# Tuning a minibinder against ribonuclease H

The target is ribonuclease H: MRKLWTDGSASPNPGPGGFSVIEDKKPVAMGREDLTTNIRMEGSAILEALKVLAGEEAEIWTDSEFWINVLTKWAPSWEKNGWKKKSGPIKNLSLVKKVFKAYREANAKLVWVRGHNGTTENELADEWANKAREKTSFPGLEILTVKTSEE

The starting binder is a helical protein of 69 residues: QSIEAKIKEAKSDTEFIRLAPRVLKDYKELIPIALRLVEARLAKAKEKGNEKLVDIFEEIKYNLMKKLN

The site is built largely from target loops. P12, P14 and L35 offer nonpolar surface, N13, T37, N92 and S94 offer hydrogen bonds, and E33, R40 and K91 carry charges. The binder meets them with its second and fourth helices.

All structures and binding outcomes here are computed, not measured. Each variant is made from, and compared with, the best design so far.

## 1. E58R

Binder E58, on helix 4, only grazes target P89 and K91. What would you expect from E58R?

Prediction: Expect weaker binding, likely. The arginine lies against target K91, and binder D55 loses its salt bridge to target R40. Bringing two positive charges together is probably the cost, and E58 stays.

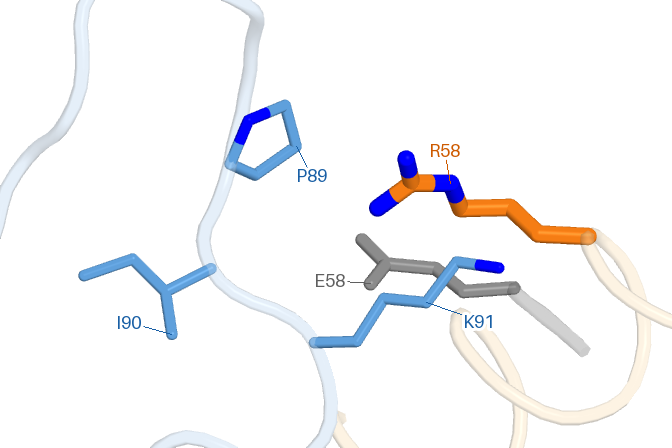
E58R is shown near target P89 and K91, with the old side chain gray, the new one orange and target residues blue. In every panel, a dashed line is a polar contact in that particular model; the description keeps to bonds found in a majority of the models.

## 2. D55Q

Binder D55, on helix 4, forms a salt bridge with target R40 and a hydrogen bond to the backbone of target N92. Will D55Q let the binder engage more strongly?

Prediction: No, far less strongly. The glutamine merely rests against target N92, and the binder shifts position. A longer, neutral side chain apparently cannot reproduce the aspartate's polar contacts.

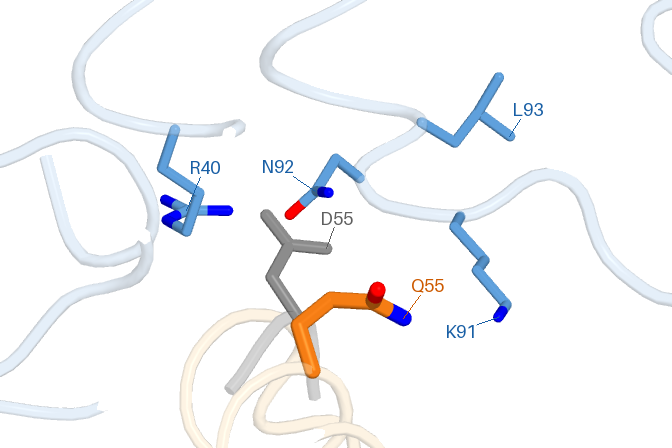
D55Q is shown with target R40, K91 and N92.

## 3. E59K

Binder E59, one turn along helix 4, hydrogen-bonds to target N13 and touches T37. How does E59K look for binding?

Prediction: Very poor; binding deteriorates sharply. The binder cannot be placed reliably, so its new contacts are unknown. A long, positive side chain may be unwelcome near target R40.

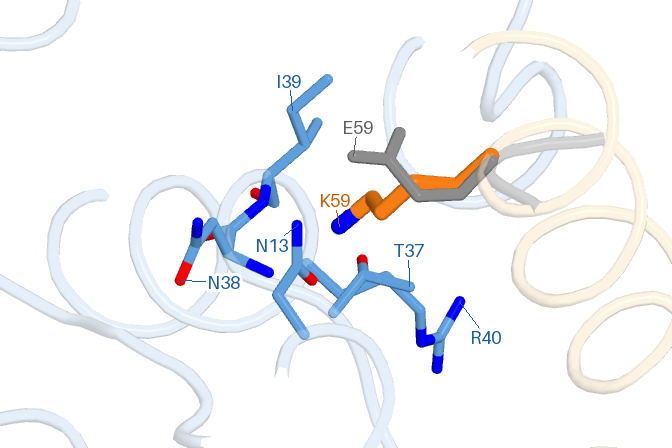
E59K is laid onto the earlier design's pose, near target N13, T37 and R40.

## 4. I60L

Binder I60, on helix 4, sits against target P14. If I60L went in, would the complex be more or less stable?

Prediction: More stable. Leucine touches the same proline, so the contacts alone do not explain the gain. Branching farther from the backbone may suit the helix better. I60L is carried forward.

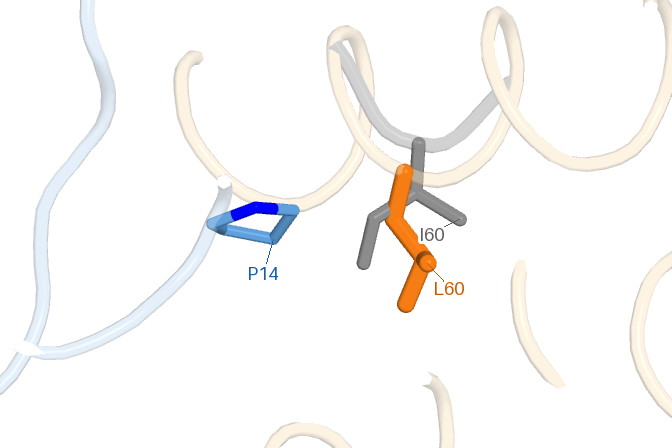
I60L is shown beside target P14.

## 5. K52A

Binder K52, on helix 4, makes a salt bridge with target E33 and leans on R40. What would you expect from K52A?

Prediction: Expect much weaker binding. Alanine loses both partners and touches target T148 as the binder shifts. The long, positive side chain probably helps hold the helix in place.

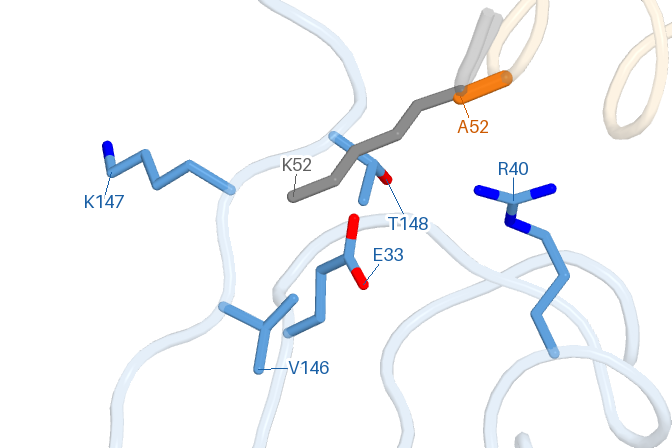
K52A is shown with target E33, R40 and T148.

## 6. K52G, I56T and E59K

Along binder helix 4, K52 pairs with target E33, I56 covers target P14, L35 and T36, and E59 meets target N13 and T37. Will K52G, I56T and E59K together let the binder engage more strongly?

Prediction: No, far less strongly. No dependable bound arrangement emerges. The damage cannot be apportioned, although E59K and removal of the K52 charge each look very costly in earlier variants.

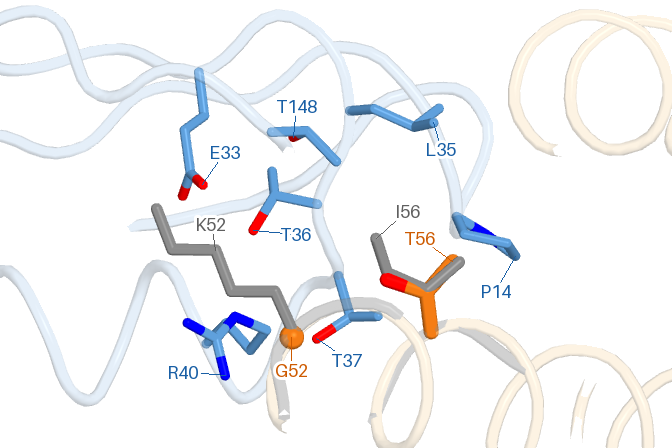
K52G and I56T are laid onto the earlier design's pose, near target P14, E33 and L35.

## 7. E59H

Binder E59 still hydrogen-bonds to target N13 and lies against N13 and T37. How does E59H look for binding?

Prediction: Poor; binding deteriorates. Histidine touches target P14 and T37 but drops the hydrogen bond, while binder D55 loses its polar links to target R40 and N92. The ring may be too bulky here, and new contacts at binder E51 do not compensate.

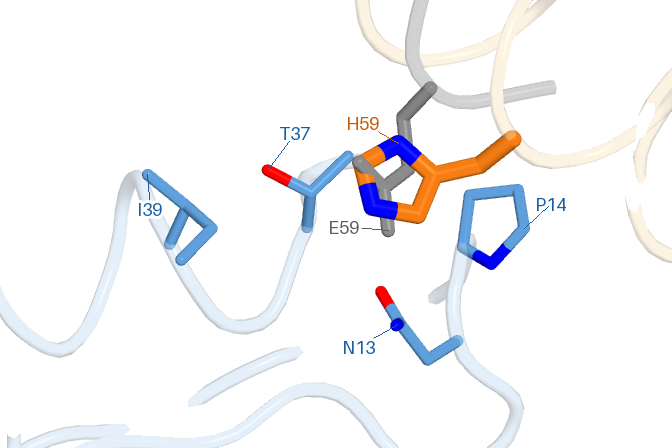
E59H is shown with target N13, P14 and T37.

## 8. E51R

Binder E51, early in helix 4, touches and hydrogen-bonds to target S94. With E51R, would the complex be more or less stable?

Prediction: Much less stable. Arginine leaves the serine and only brushes target E150, and binder D55 loses its salt bridge to target R40. This spot seems to need a hydrogen-bond acceptor, which an arginine side chain cannot supply.

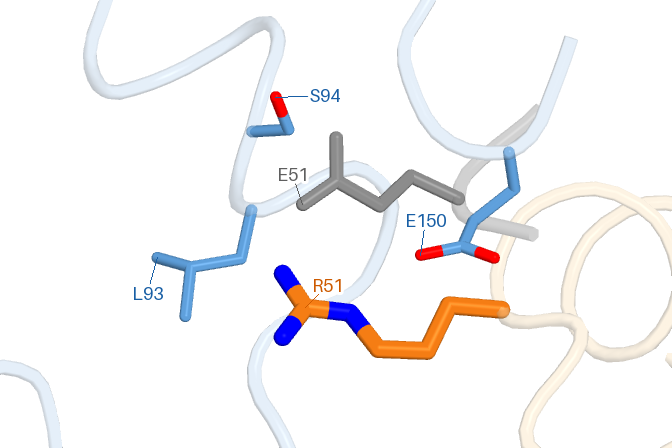
E51R is shown with target L93, S94 and E150.

## 9. E51G, E59M and L60F

Binder E51 and E59 hydrogen-bond to target S94 and N13 respectively, and binder L60 rests on target P14. What would you expect from combining E51G, E59M and L60F?

Prediction: Expect weaker binding, likely. Methionine lies against target N13, P14 and T37, but glycine hardly reaches the target and phenylalanine finds no lasting partner. These losses may outweigh new salt bridges from binder R18 and E58 to target D34 and K91. No single mutation can be blamed.

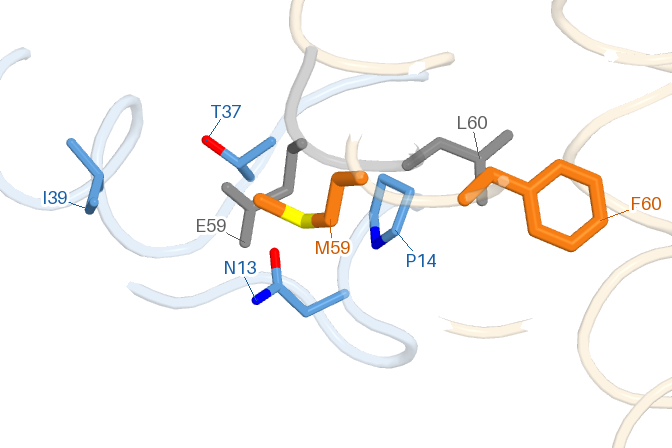
E59M and L60F are shown with target N13, P14 and T37.

## 10. P21N and F57Y

Binder P21, on helix 2, touches target P12, while binder F57, on helix 4, has no regular target contact. Will P21N and F57Y let the binder engage more strongly?

Prediction: Yes, more strongly. Asparagine keeps the contact and adds a hydrogen bond to the backbone of target P14, while tyrosine stays out of the interface. That bond is a plausible cause, but neither mutation is tested alone. Both are carried forward.

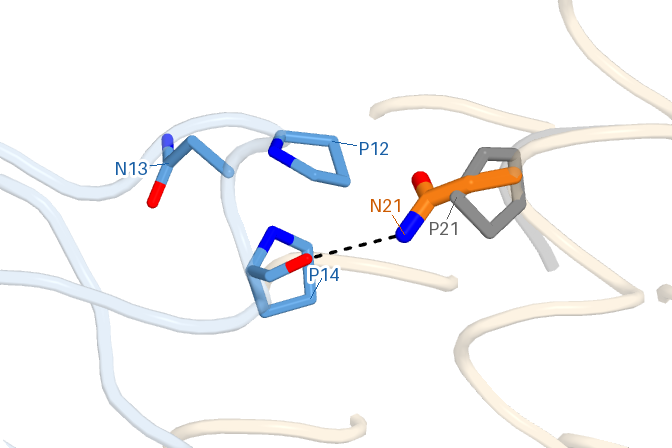
P21N is shown with target P12, N13 and P14.

## 11. I17V, K52R and I56V

Binder I17, on helix 2, and I56 both cover target P14 and L35. Binder K52 pairs with target E33 and hydrogen-bonds to the L35 backbone. How do I17V, K52R and I56V look for binding?

Prediction: Promising; binding improves. Both valines keep the nonpolar contacts, and V56 also touches target T36. Arginine preserves the lysine's bonds and adds packing against target E33. Similar chemistry in new shapes may fit more snugly, though the credit cannot be divided. All three are kept.

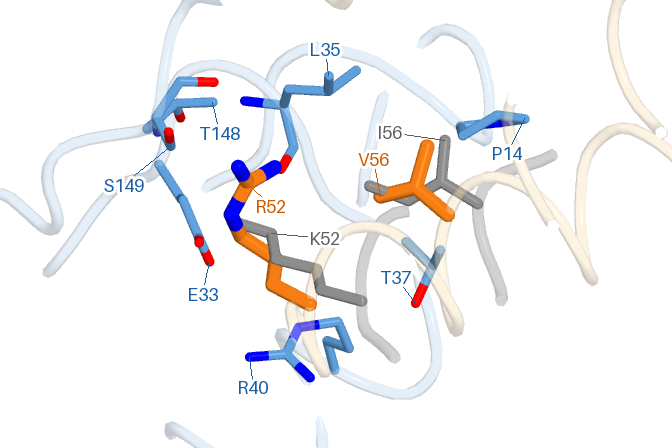
K52R and I56V are shown with target P14, E33, L35 and R40.

## 12. K48E

Binder K48, on helix 3, makes only glancing contact with target E151. With K48E, would the complex be more or less stable?

Prediction: About equally stable. Glutamate has no persistent partner, so the position is probably too peripheral for its charge to matter. K48 stays.

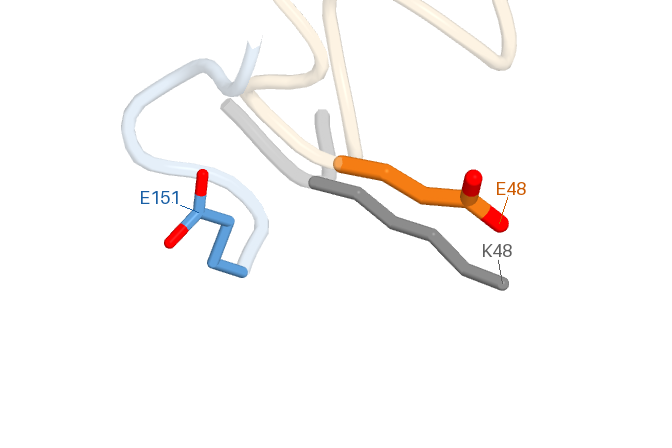
K48E is shown near target E151.

## 13. E9G

Binder E9 sits on helix 1, away from the target. What would you expect from E9G?

Prediction: Expect roughly unchanged binding. Glycine is also out of contact, and any loosening of the helix apparently does not reach the interface. The mutation is not kept.

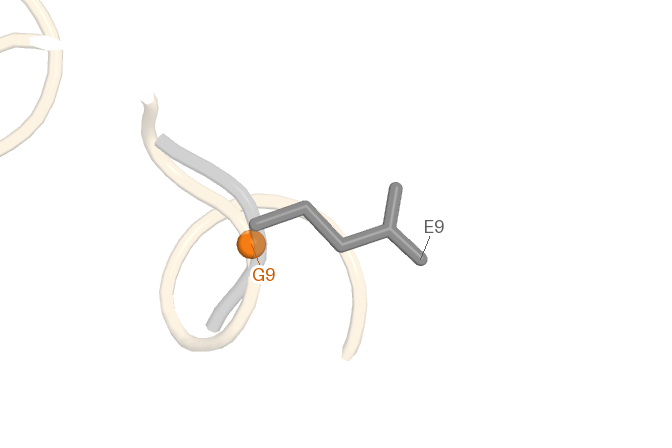
E9G is shown with no target residue close enough to draw.

## 14. E59T

Binder E59 now touches target N13, P14 and T37, retaining its hydrogen bond to N13. Will E59T let the binder engage more strongly?

Prediction: Yes, more strongly. Threonine rests on target N13 and P14 without that bond. Binder E51 takes over the salt bridge to target R40 from binder D55 and gains contacts with target N92 and L93. A compact side chain may let the helix settle more favorably. E59T is carried forward.

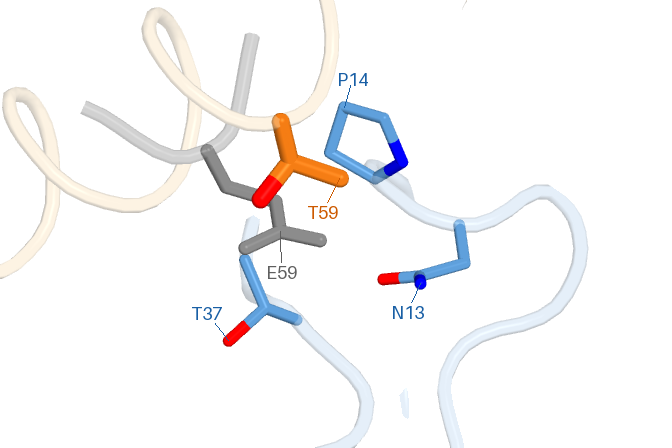
E59T is shown with target N13, P14 and T37.

## 15. D13Y and E51V

Binder D13, on helix 2, skims target L35. Binder E51 pairs with target R40 and hydrogen-bonds to S94 and the backbone from L93 to L95. How do D13Y and E51V look for binding?

Prediction: Poor; binding deteriorates. Tyrosine reaches target S149 and E151, but valine only touches target S94. Losing the glutamate's polar network is the likelier cause, although the two mutations are not separated.

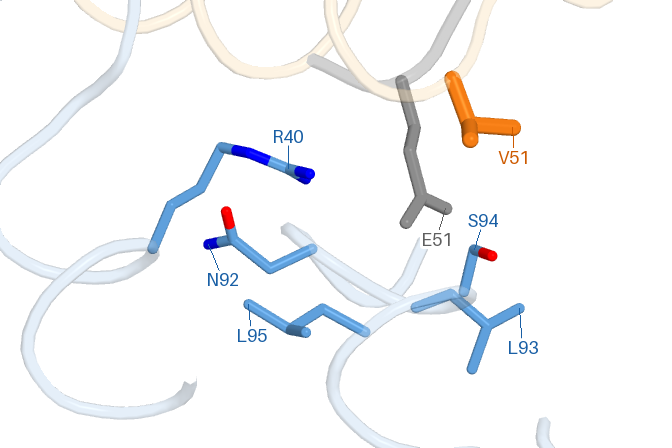
E51V is shown with target R40 and N92 to L95.

## 16. V56A

Binder V56 lies against target P14, L35 and T36. If V56A went in, would the complex be more or less stable?

Prediction: About equally stable. Alanine retains only target L35, yet little seems to be lost, perhaps because other binder residues still cover target P14. V56 stays.

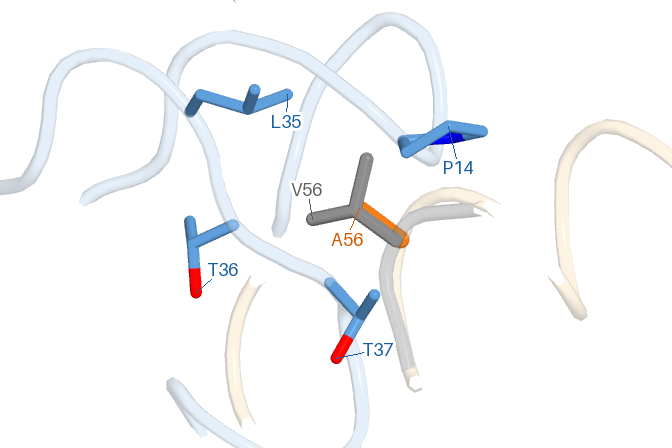
V56A is shown with target P14, L35 and T36.

## 17. D55L

Binder D55 now hydrogen-bonds to target T37 and N92 and touches K91. What would you expect from D55L?

Prediction: Expect weaker binding, probably. Leucine fits against target T37, I39, R40 and N92 but cannot make those hydrogen bonds, and binder E51 loses its salt bridge. Nonpolar packing seems a poor substitute among these polar groups.

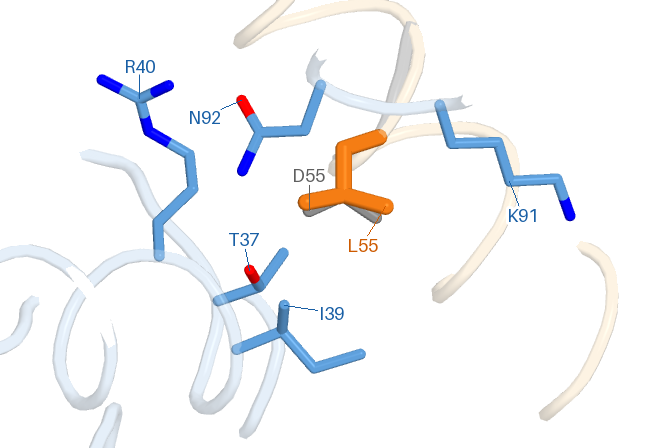
D55L is shown with target T37, I39, R40 and N92.

## 18. V17Y and T59S

Binder V17 covers target P14 and L35, and binder T59 touches target N13 and P14. Will V17Y and T59S let the binder engage more strongly?

Prediction: No, far less strongly. Tyrosine trades target P14 for G15 and P16, serine loses target N13, and binder N21 lets go of target P12 and P14. The large ring may push helix 2 off this loop, though the serine could also contribute.

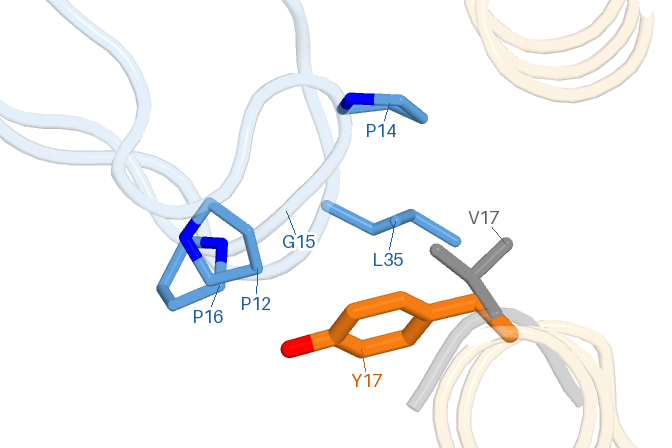
V17Y is shown with target P14, G15, P16 and L35.

## The resulting design

The best design overall is variant 14: QSIEAKIKEAKSDTEFVRLANRVLKDYKELIPIALRLVEARLAKAKEKGNERLVDVYETLKYNLMKKLN

It carries I17V, P21N, K52R, I56V, F57Y, E59T and I60L. It is predicted to bind far better than the starting binder, with a confidently modelled interface.

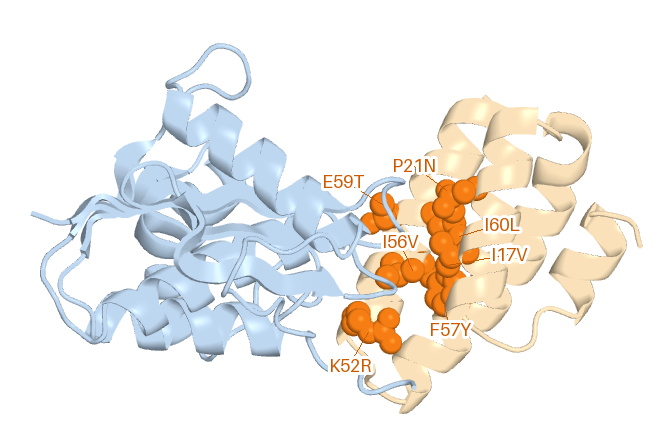
The final complex shows the target in pale blue and the binder in pale orange, with side chains that differ from the start as orange spheres.

## What this target wants

The predictions favor polar anchors on binder helix 4. These are glutamate at 51 for target R40 and the L93 to L95 backbone, a long positive side chain at 52 for target E33, and aspartate at 55 for target T37 and N92. Glutamate at 58 complements target K91.

Around target P14 and L35, they favor modest side chains: valine at binder position 17, valine or alanine at 56, threonine at 59 and leucine at 60. Asparagine at 21 adds a hydrogen bond to the target backbone. The choices at 17 and 21 are supported only in combination with other mutations.

The predictions argue against positive charge at binder positions 51, 58 and 59, against truncating 52, and against neutral replacements at 55. Rings at 17, 59 and 60 also look risky, although only the one at 59 is tested alone.